# Side-chain swaps in a minibinder against a histidine phosphatase family protein

The target was a histidine phosphatase family protein, possibly a single domain of it, from a Gammaproteobacteria bacterium.

Target sequence: MKTLTLVRHGKSSWDDANLADFDRPLASRGLRDAPRMAKRFARKNKKPDVIISSPAERAAHTARIFLEELGLDEQRLVLEPDIYEASWGTLLEIVRGLNDSWSSVVLVGHNPGFTSLASALTENAPANIPTSGIAVIRLPVEQWRMVRDNMNAELDFDYPKNPHPK

Starting minibinder: MPLTGATDRAARRFSRVLQRYFLALRRRPGVSGREAMRLLKANYRNAAEYMVRRGDGDEAALRAFFDEEFERFRREHQ

Structure prediction before any mutation:
């Protein structure tokens, strides 16, 4: 059993027109929502083996918030350049290349790739993963290289405005 | 211990984004230059370990590459 958790970065700011997209920081809403969602994740799930994030500022900051709220040391955070604006096909190849010593992996990144990957792996994916949204996908495989589209895996979904978080 | 081909290109991409992340951290209020450099060192080590765990190339060569990249960047920013 492998667990893949997809976290869309927290809400970002457009306040500084001089910043490139890669460098846009979290907005105040993102700074509020990301720790709340990390705490909700921690209550329902065991600590992940690693957090692997897009290096874009909004994603890396969200990932660091999760690292801190989950009590994981710095060695559990990887900045993976290929996640930035990745298609779901690129994301699937990243997942299939993960080391099998890891049973639970959190990816932090961007739409539309994250929503599309969730849809490709499960039948109950939401139409959209909002910022700070969390999709926990339980994959019935022993090895990451066995993950493929149309697996019909189970997905548990949570998000900041969820009235009934499970 | 040179990296070659696709492994070299991938490792250099990691190094470039880590340096960009360091520069972004230096712009953030409340993060000292010393703390940003400490985090950068950890991130270089994590990138090496990540590529090693994926089997992306020779372990000794990957570790040496990332160590050398970090030290070169650190010296340039002392």
């Amino acid at each position: 059993m492998k667990t893949l958790t997809l976290v869309r970065h927290g809400k970002s700011s457009w306040d500084d027109a001089n910043l490139a997209d890669f460098d846009r920081p979290l907005a105040s809403r993102g700074l509020r929502d990301a720790p709340r969602m990390a705490k909700r994740f921690a209550r329902k799930n065991k600590k992940p083996d690693v957090i692997i994030s897009s290096p874009a500022e909004r994603a890396a900051h969200t990932a660091r918030i999760f690292l801190e709220e989950l009590g994981l040391d710095e060695q559990r955070l990887v900045l993976e350049p290929d996640i930035y604006e990745a298609s779901w096909g690129t994301l699937l190849e990243i997942v299939r290349g993960l080391n099998d010593s890891w049973s639970s992996v959190v990816l932090v990144g961007h739409n539309p790739g994250f929503t599309s990957l969730a849809s490709a792996l499960t039948e109950n994916a939401p139409a959209n993963i909002p910022t700070s949204g969390i999709a926990v996908i339980r994959l019935p495989v022993e090895q990451w290289r066995m993950v493929r589209d149309n697996m019909n895996a189970e997905l548990d979904f949570d998000y900041p405005k969820n009235p009934h978080p499970k | 211990m040179p990296l070659t081909g696709a492994t070299d290109r991938a490792a250099r991409r990691f190094s470039r984004v880590l340096q960009r992340y360091f520069l972004a951290l230096r712009r953030r209020p409340g993060v000292s230059g010393r703390e940003a450099m400490r985090l950068l060192k950890a991130n270089y080590r994590n990138a090496a370990e990540y590529m090693v765990r994926r089997g992306d190339g020779d372990e000794a060569a990957l570790r040496a590459f990332f160590d050398e990249e970090f030290e070169r960047f650190r010296r340039e920013h002392q």

All structures here were computed rather than measured, so read every effect on binding as a prediction.

## The two binder helices and the loop between them

In the first trial, Arg27Met with Asn43Arg likely disfavored complex formation, and strongly. Binder Arg27, on helix 1, had only grazed target Asp23, and methionine found no lasting partner. Binder Asn43, on helix 2, had brushed target Glu74, Leu77 and Leu79. Arginine there formed a salt bridge with Glu74, hydrogen-bonded to the backbone of Glu74 and Leu77, and lay against both leucines. These richer contacts did not explain the loss, and the starting design remained the running best.

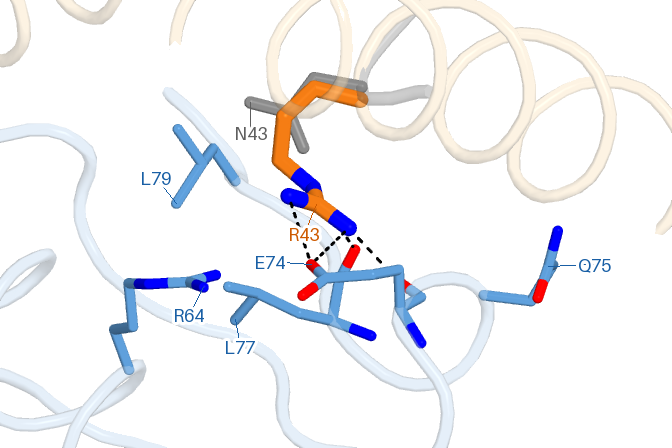
Asn43Arg near target Arg64, Glu74, Gln75, Leu77 and Leu79, with the old side chain in gray, the new one in orange and target residues in blue. The close-ups each come from a single predicted structure, whose polar contacts are dashed; the text counts only contacts that most of the models share.

The next trial examined Tyr21Val, on helix 1. Predicted binding was greatly diminished by it. The tyrosine had rested on target Ala60 and Leu79, whereas valine touched Phe22, Pro55 and Leu79 and no longer reached Ala60. Binder Arg28 also lost contact with target His61, as did binder Leu39 with target Glu74. A short, branched side chain may have been too small for this site.

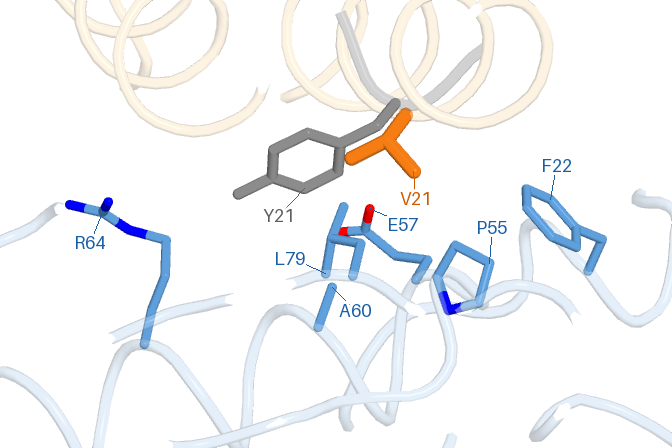
Tyr21Val with target Phe22, Pro55, Glu57, Ala60, Arg64 and Leu79.

Arg27Gln seemed to leave predicted affinity intact. Glutamine gave up the arginine's faint contact with target Asp23 and made no steady one of its own, so the charge at this position apparently mattered little. That cast some suspicion on Asn43Arg in the first trial, although methionine at position 27 was never tried alone. With nothing gained, the swap was not kept.

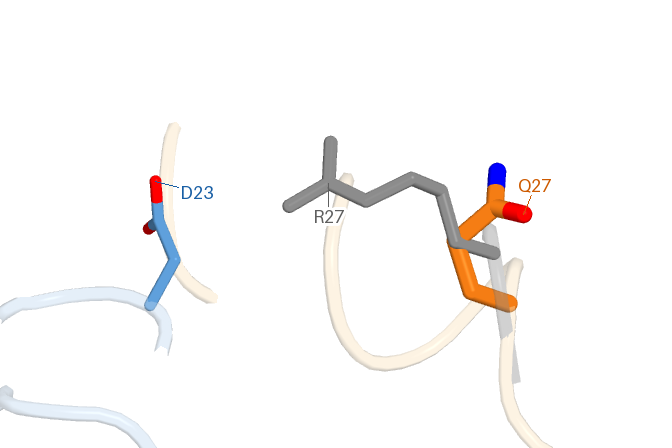
Arg27Gln beside target Asp23.

Following Arg13Tyr and Tyr50Phe, the complex was predicted to be far less stable. Binder Arg13, on helix 1, had lain against target Pro81 and paired with Asp82. Binder Tyr50, on helix 2, had sat among target Ile52, Val78, Glu80 and Trp102, with a hydrogen bond to Glu80. The swaps removed a positive charge from one site and a hydroxyl from the other. The variant could not be placed reliably on the target, and either swap might have been responsible.

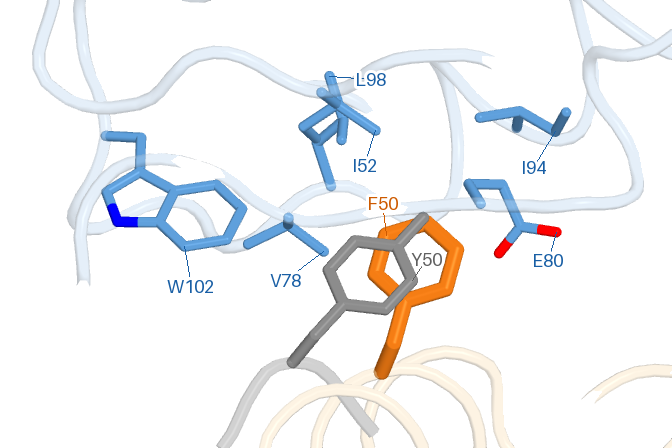
Tyr50Phe among target Ile52, Val78, Glu80, Ile94, Leu98 and Trp102.

Arg20Leu with Tyr21Phe, adjacent on helix 1, was expected to weaken binding. Binder Arg20 had leaned on target Phe22 and formed a salt bridge with Asp23, and leucine kept only the Phe22 contact. Phenylalanine at position 21 held on to target Leu79 but lost Ala60. Each swap shed an interaction, so the cost could not be pinned on one of them.

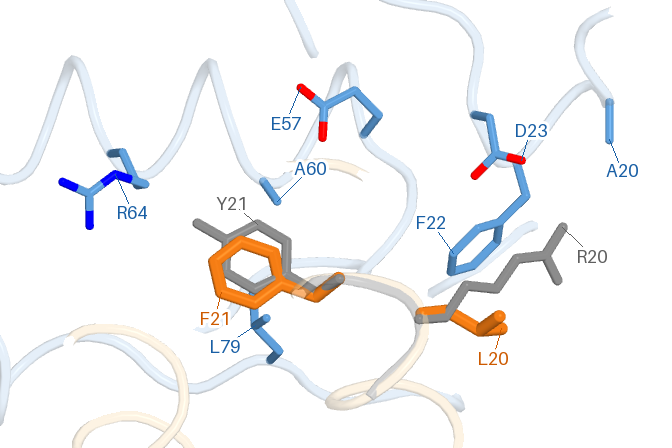
Tyr21Phe and Arg20Leu with target Ala20, Phe22, Asp23, Glu57, Ala60, Arg64 and Leu79.

The variant carrying Arg28Gln and Asn46Glu was dropped, as it was predicted to bind much worse. Binder Arg28, in the connecting loop, had paired with target Glu57 and touched His61. Binder Asn46, on helix 2, had hydrogen-bonded to the backbone of target Glu74 and Leu77 while resting on Gln75. No trustworthy arrangement emerged to show new contacts. Glutamine cannot form a salt bridge, and glutamate lacks the hydrogen-bond donor that an amide offers to backbone carbonyls, so both swaps were plausible culprits.

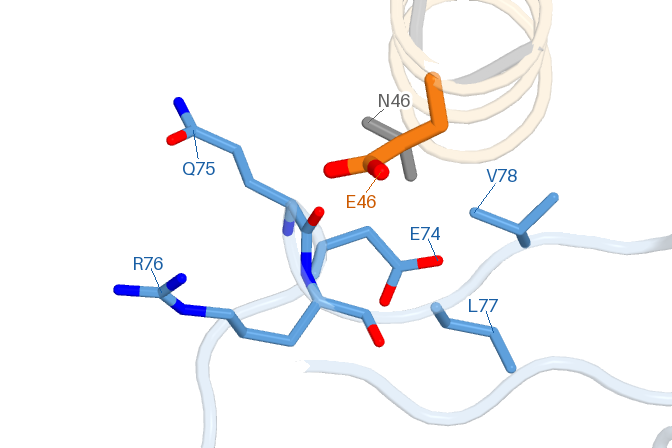
Asn46Glu, with the variant laid onto the earlier design's pose, near target Glu74, Gln75, Arg76, Leu77 and Val78.

## Around target Pro81, Phe22 and Glu57

Arg13Ser with Ala42Lys likely disfavored complex formation by a wide margin, and the binder's position became uncertain. Serine is probably too short to cover target Pro81 as binder Arg13 had, and it has no charge for Asp82. Binder Ala42, on helix 2, had only skimmed target Glu74. A lysine there might look like a natural partner for the glutamate, but it also needs much more room. The trial did not separate the two effects.

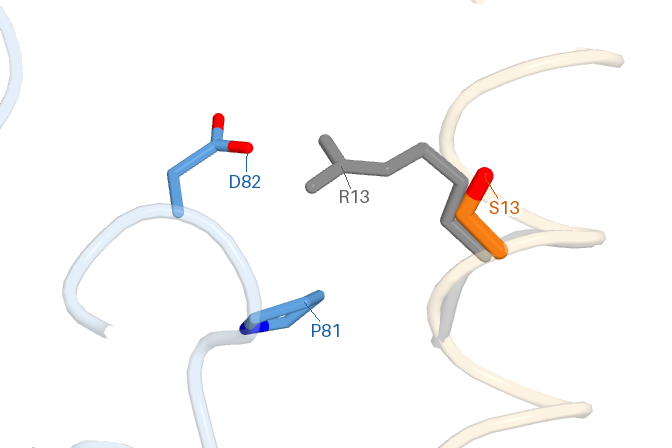
Arg13Ser, with the variant laid onto the earlier design's pose, beside target Pro81 and Asp82.

Phe14Gln was examined on its own. Predicted binding was sharply diminished by it. This helix 1 ring had lain across target Glu80 and Pro81, and with glutamine the binder had no well-defined placement. Aromatic faces stack well against proline, and a flexible polar amide presumably could not supply the same flat, nonpolar surface.

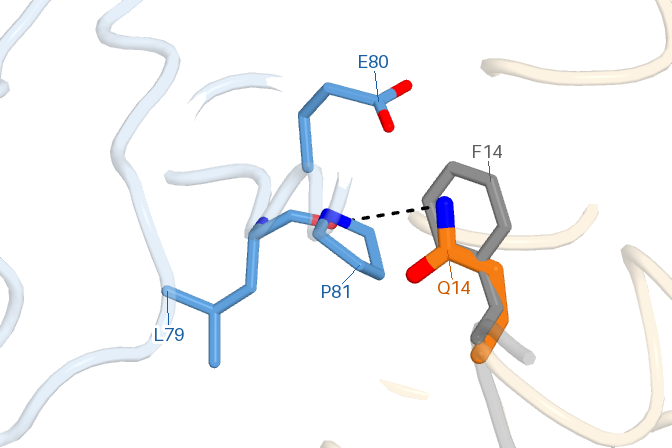
Phe14Gln with target Leu79, Glu80 and Pro81.

Arg20Trp seemed to diminish predicted affinity severely. Tryptophan still touched target Phe22, but the salt bridge to Asp23 was gone. Leucine had lost the same pairing, which suggested that nonpolar contact with Phe22 was not enough at this position. The bulk of the indole may have added to the cost.

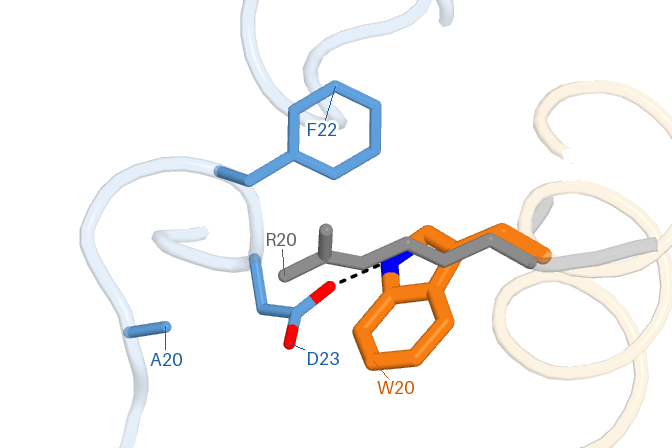
Arg20Trp with target Ala20, Phe22 and Asp23.

Following Arg13Met, the modelled complex was about equally stable. Methionine kept the contact with target Pro81 and gave up the salt bridge to Asp82. I took this to mean that the arginine's long aliphatic stem mattered more here than its charge. It also made lost charge an unlikely sole explanation for the earlier pairs containing Arg13Tyr and Arg13Ser. The running best kept its arginine.

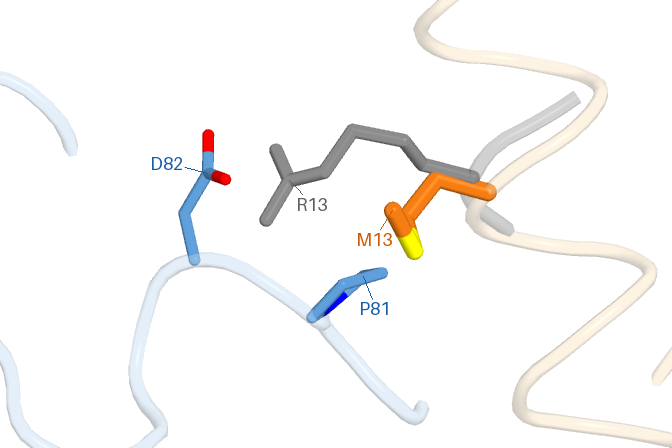
Arg13Met beside target Pro81 and Asp82.

Arg20Tyr with Leu39Trp was expected to weaken binding greatly, and the variant found no convincing seat on the target. Tyrosine removed the charge that binder Arg20 had presented to target Asp23. Binder Leu39, on helix 2, had fitted against target Arg64 and Glu74, where a much larger tryptophan might have been crowded. The result agreed with the other swaps at position 20, so it said little about position 39 itself.

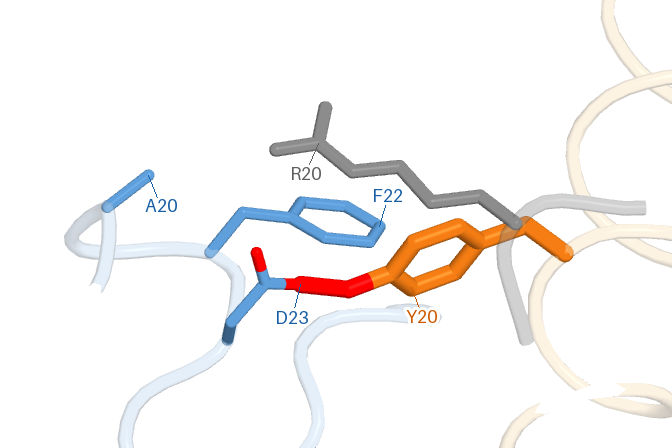
Arg20Tyr with target Ala20, Phe22 and Asp23.

The variant with Phe14Tyr and Leu18Trp, both on helix 1, was discarded for far poorer predicted binding. Tyr14 kept the contacts with target Glu80 and Pro81 and added a hydrogen bond to Glu80. Trp18 spread over target Leu77, Val78 and Leu79, where leucine had touched only Leu79. Meanwhile, binder Tyr50 stopped packing against Glu80. The larger side chains may have disturbed how the helices sat on this strand, but the contacts alone did not account for so large a loss.

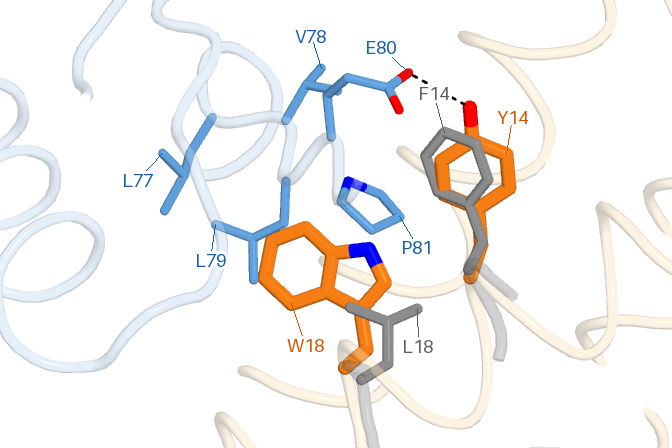
Phe14Tyr and Leu18Trp along target Leu77, Val78, Leu79, Glu80 and Pro81.

Arg28Glu likely disfavored complex formation heavily, leaving the binder without a reliable position. The loop arginine had touched target His61 and paired with Glu57, and the swap put an acid in place of that acid's partner. Lost attraction, perhaps compounded by repulsion, was the simplest reading. It also fitted the earlier pair containing Arg28Gln.

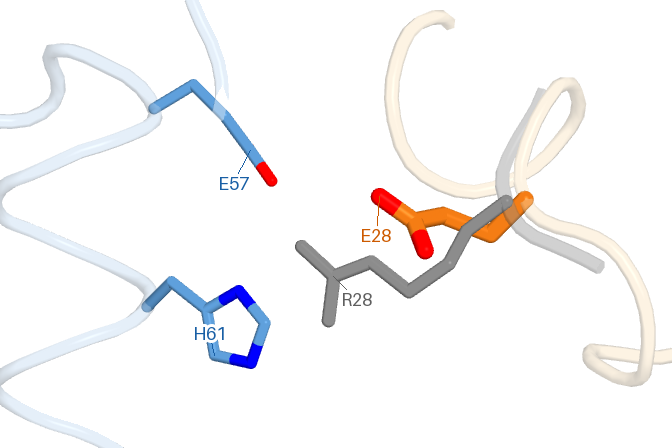
Arg28Glu, with the variant laid onto the earlier design's pose, near target Glu57 and His61.

Tyr21Arg was examined next. Predicted binding was enhanced by it, and the variant became the running best. In place of the tyrosine's contacts with target Ala60 and Leu79, arginine lay along Phe22, Pro55 and Glu57, hydrogen-bonded to the Pro55 backbone, and formed salt bridges with Asp23 and Glu57. Valine had also touched Phe22 and Pro55, so the gain probably came from the longer reach and the charged, hydrogen-bonding tip. The contacts of binder Arg28 with target His61 and binder Leu39 with target Glu74 disappeared just as they had with valine, suggesting that neither was essential.

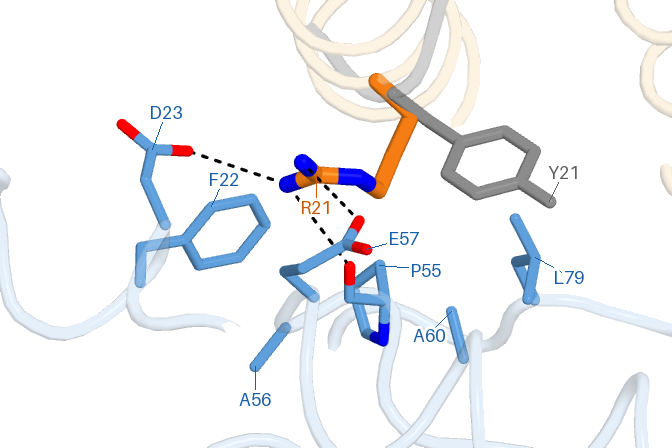
Tyr21Arg among target Phe22, Asp23, Pro55, Ala56, Glu57, Ala60 and Leu79.

## The target's Val78 to Glu80 strand and its surroundings

Tyr50Phe with Arg54Phe, made on the design carrying Arg21, seemed to diminish predicted affinity drastically. In that running best, binder Tyr50 rested on target Ile52, Val78 and Trp102. Binder Arg54, a turn along helix 2, hydrogen-bonded to the backbone of target Ile94 and lay against Gly97. Phenylalanine side chains cannot make ordinary hydrogen bonds, so both positions lost that capacity, and the variant could not be positioned with confidence. Tyr50Phe had now appeared in two unfavorable pairs, but never alone.

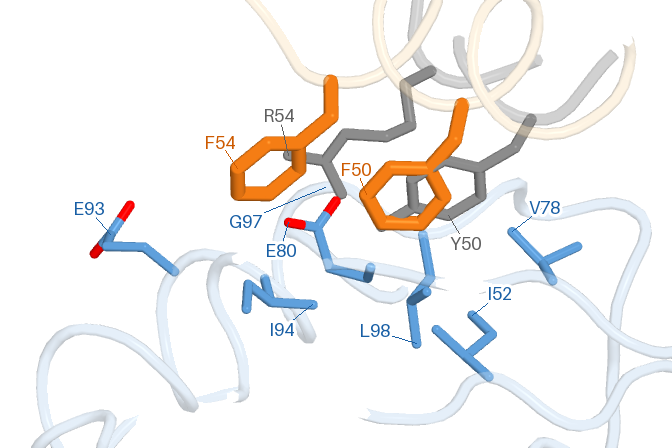
Tyr50Phe and Arg54Phe with target Ile52, Val78, Glu80, Glu93, Ile94, Gly97 and Leu98.

Following Tyr50Met, the complex was predicted to be much less stable. The tyrosine's seat on target Ile52, Val78 and Trp102 was largely nonpolar, yet methionine yielded no dependable placement. Hydrophobic character alone was apparently insufficient. The rigid ring, its hydroxyl or both may have been needed.

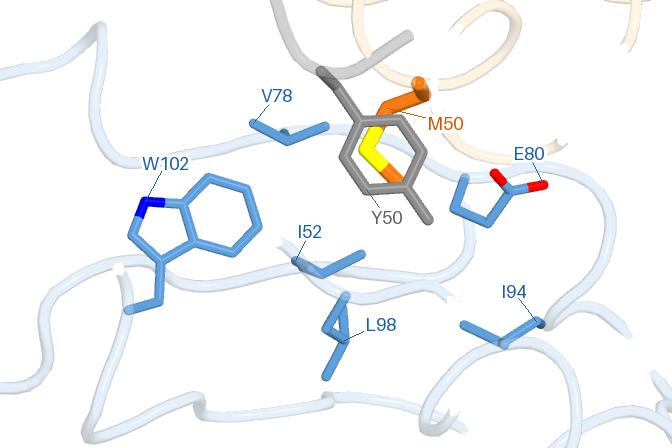
Tyr50Met among target Ile52, Val78, Glu80, Ile94, Leu98 and Trp102.

Leu18Tyr with Leu25Glu, both on helix 1, was expected to improve binding, and both swaps were carried forward. Tyr18 preserved the leucine's contact with target Leu79 and added a hydrogen bond to that residue's backbone. Binder Leu25 had made no steady target contact, and glutamate brought a like charge close to target Glu57. Elsewhere, binder Arg13 gained packing on target Pro81, and binder Arg21 on target Leu79. The new hydrogen bond was an appealing explanation, but neither swap was tried alone, so Glu25 could have been a help or a tolerated cost.

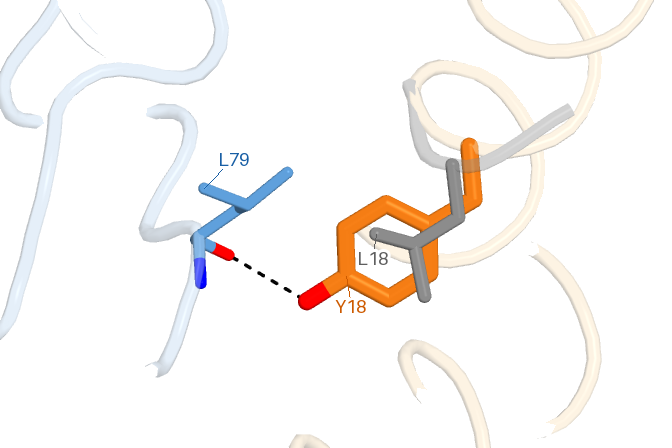
Leu18Tyr beside target Leu79.

## The whole interface

The best design overall carried Leu18Tyr, Tyr21Arg and Leu25Glu. It was predicted to bind far better than the start, with a confidently modelled interface.

Final minibinder: MPLTGATDRAARRFSRVYQRRFLAERRRPGVSGREAMRLLKANYRNAAEYMVRRGDGDEAALRAFFDEEFERFRREHQ

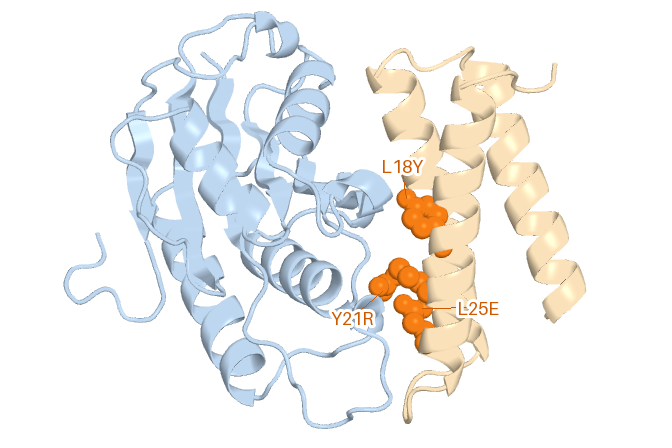
The final complex, with the target in pale blue, the binder in pale orange and the side chains that differ from the start as orange spheres.

The predictions favored positive charge facing target Asp23 and Glu57. In the final model, binder Arg20 paired with Asp23, while binder Arg21 paired with Glu57 and bonded to the Pro55 backbone, despite lying near target Arg64. Arginine was also preferred at binder position 28, though it made no steady contact in that model.

Along target Leu79 to Pro81, the predictions favored phenylalanine at binder position 14, a long arginine or methionine at 13, and tyrosine at 18, at least alongside Glu25. Binder Val17 covered target Pro55 and Pro81 but was never varied.

On helix 2, they favored tyrosine at 50, set against target Ile52, Val78, Glu80 and Trp102. Around it, binder Asn46 bonded to the backbone of target Glu74 and Leu77, and binder Arg54 to that of Ile94 and Gly97. Binder Arg53 engaged target Asn99, Ser101 and Trp102, and binder Arg38 paired with target Glu74. None of these four was tested alone.

The swaps to avoid, by these predictions, were glutamine at binder position 14, tryptophan and probably other uncharged residues at 20, valine at 21, glutamate at 28 and methionine at 50. Larger side chains that added contacts did not reliably improve predicted binding.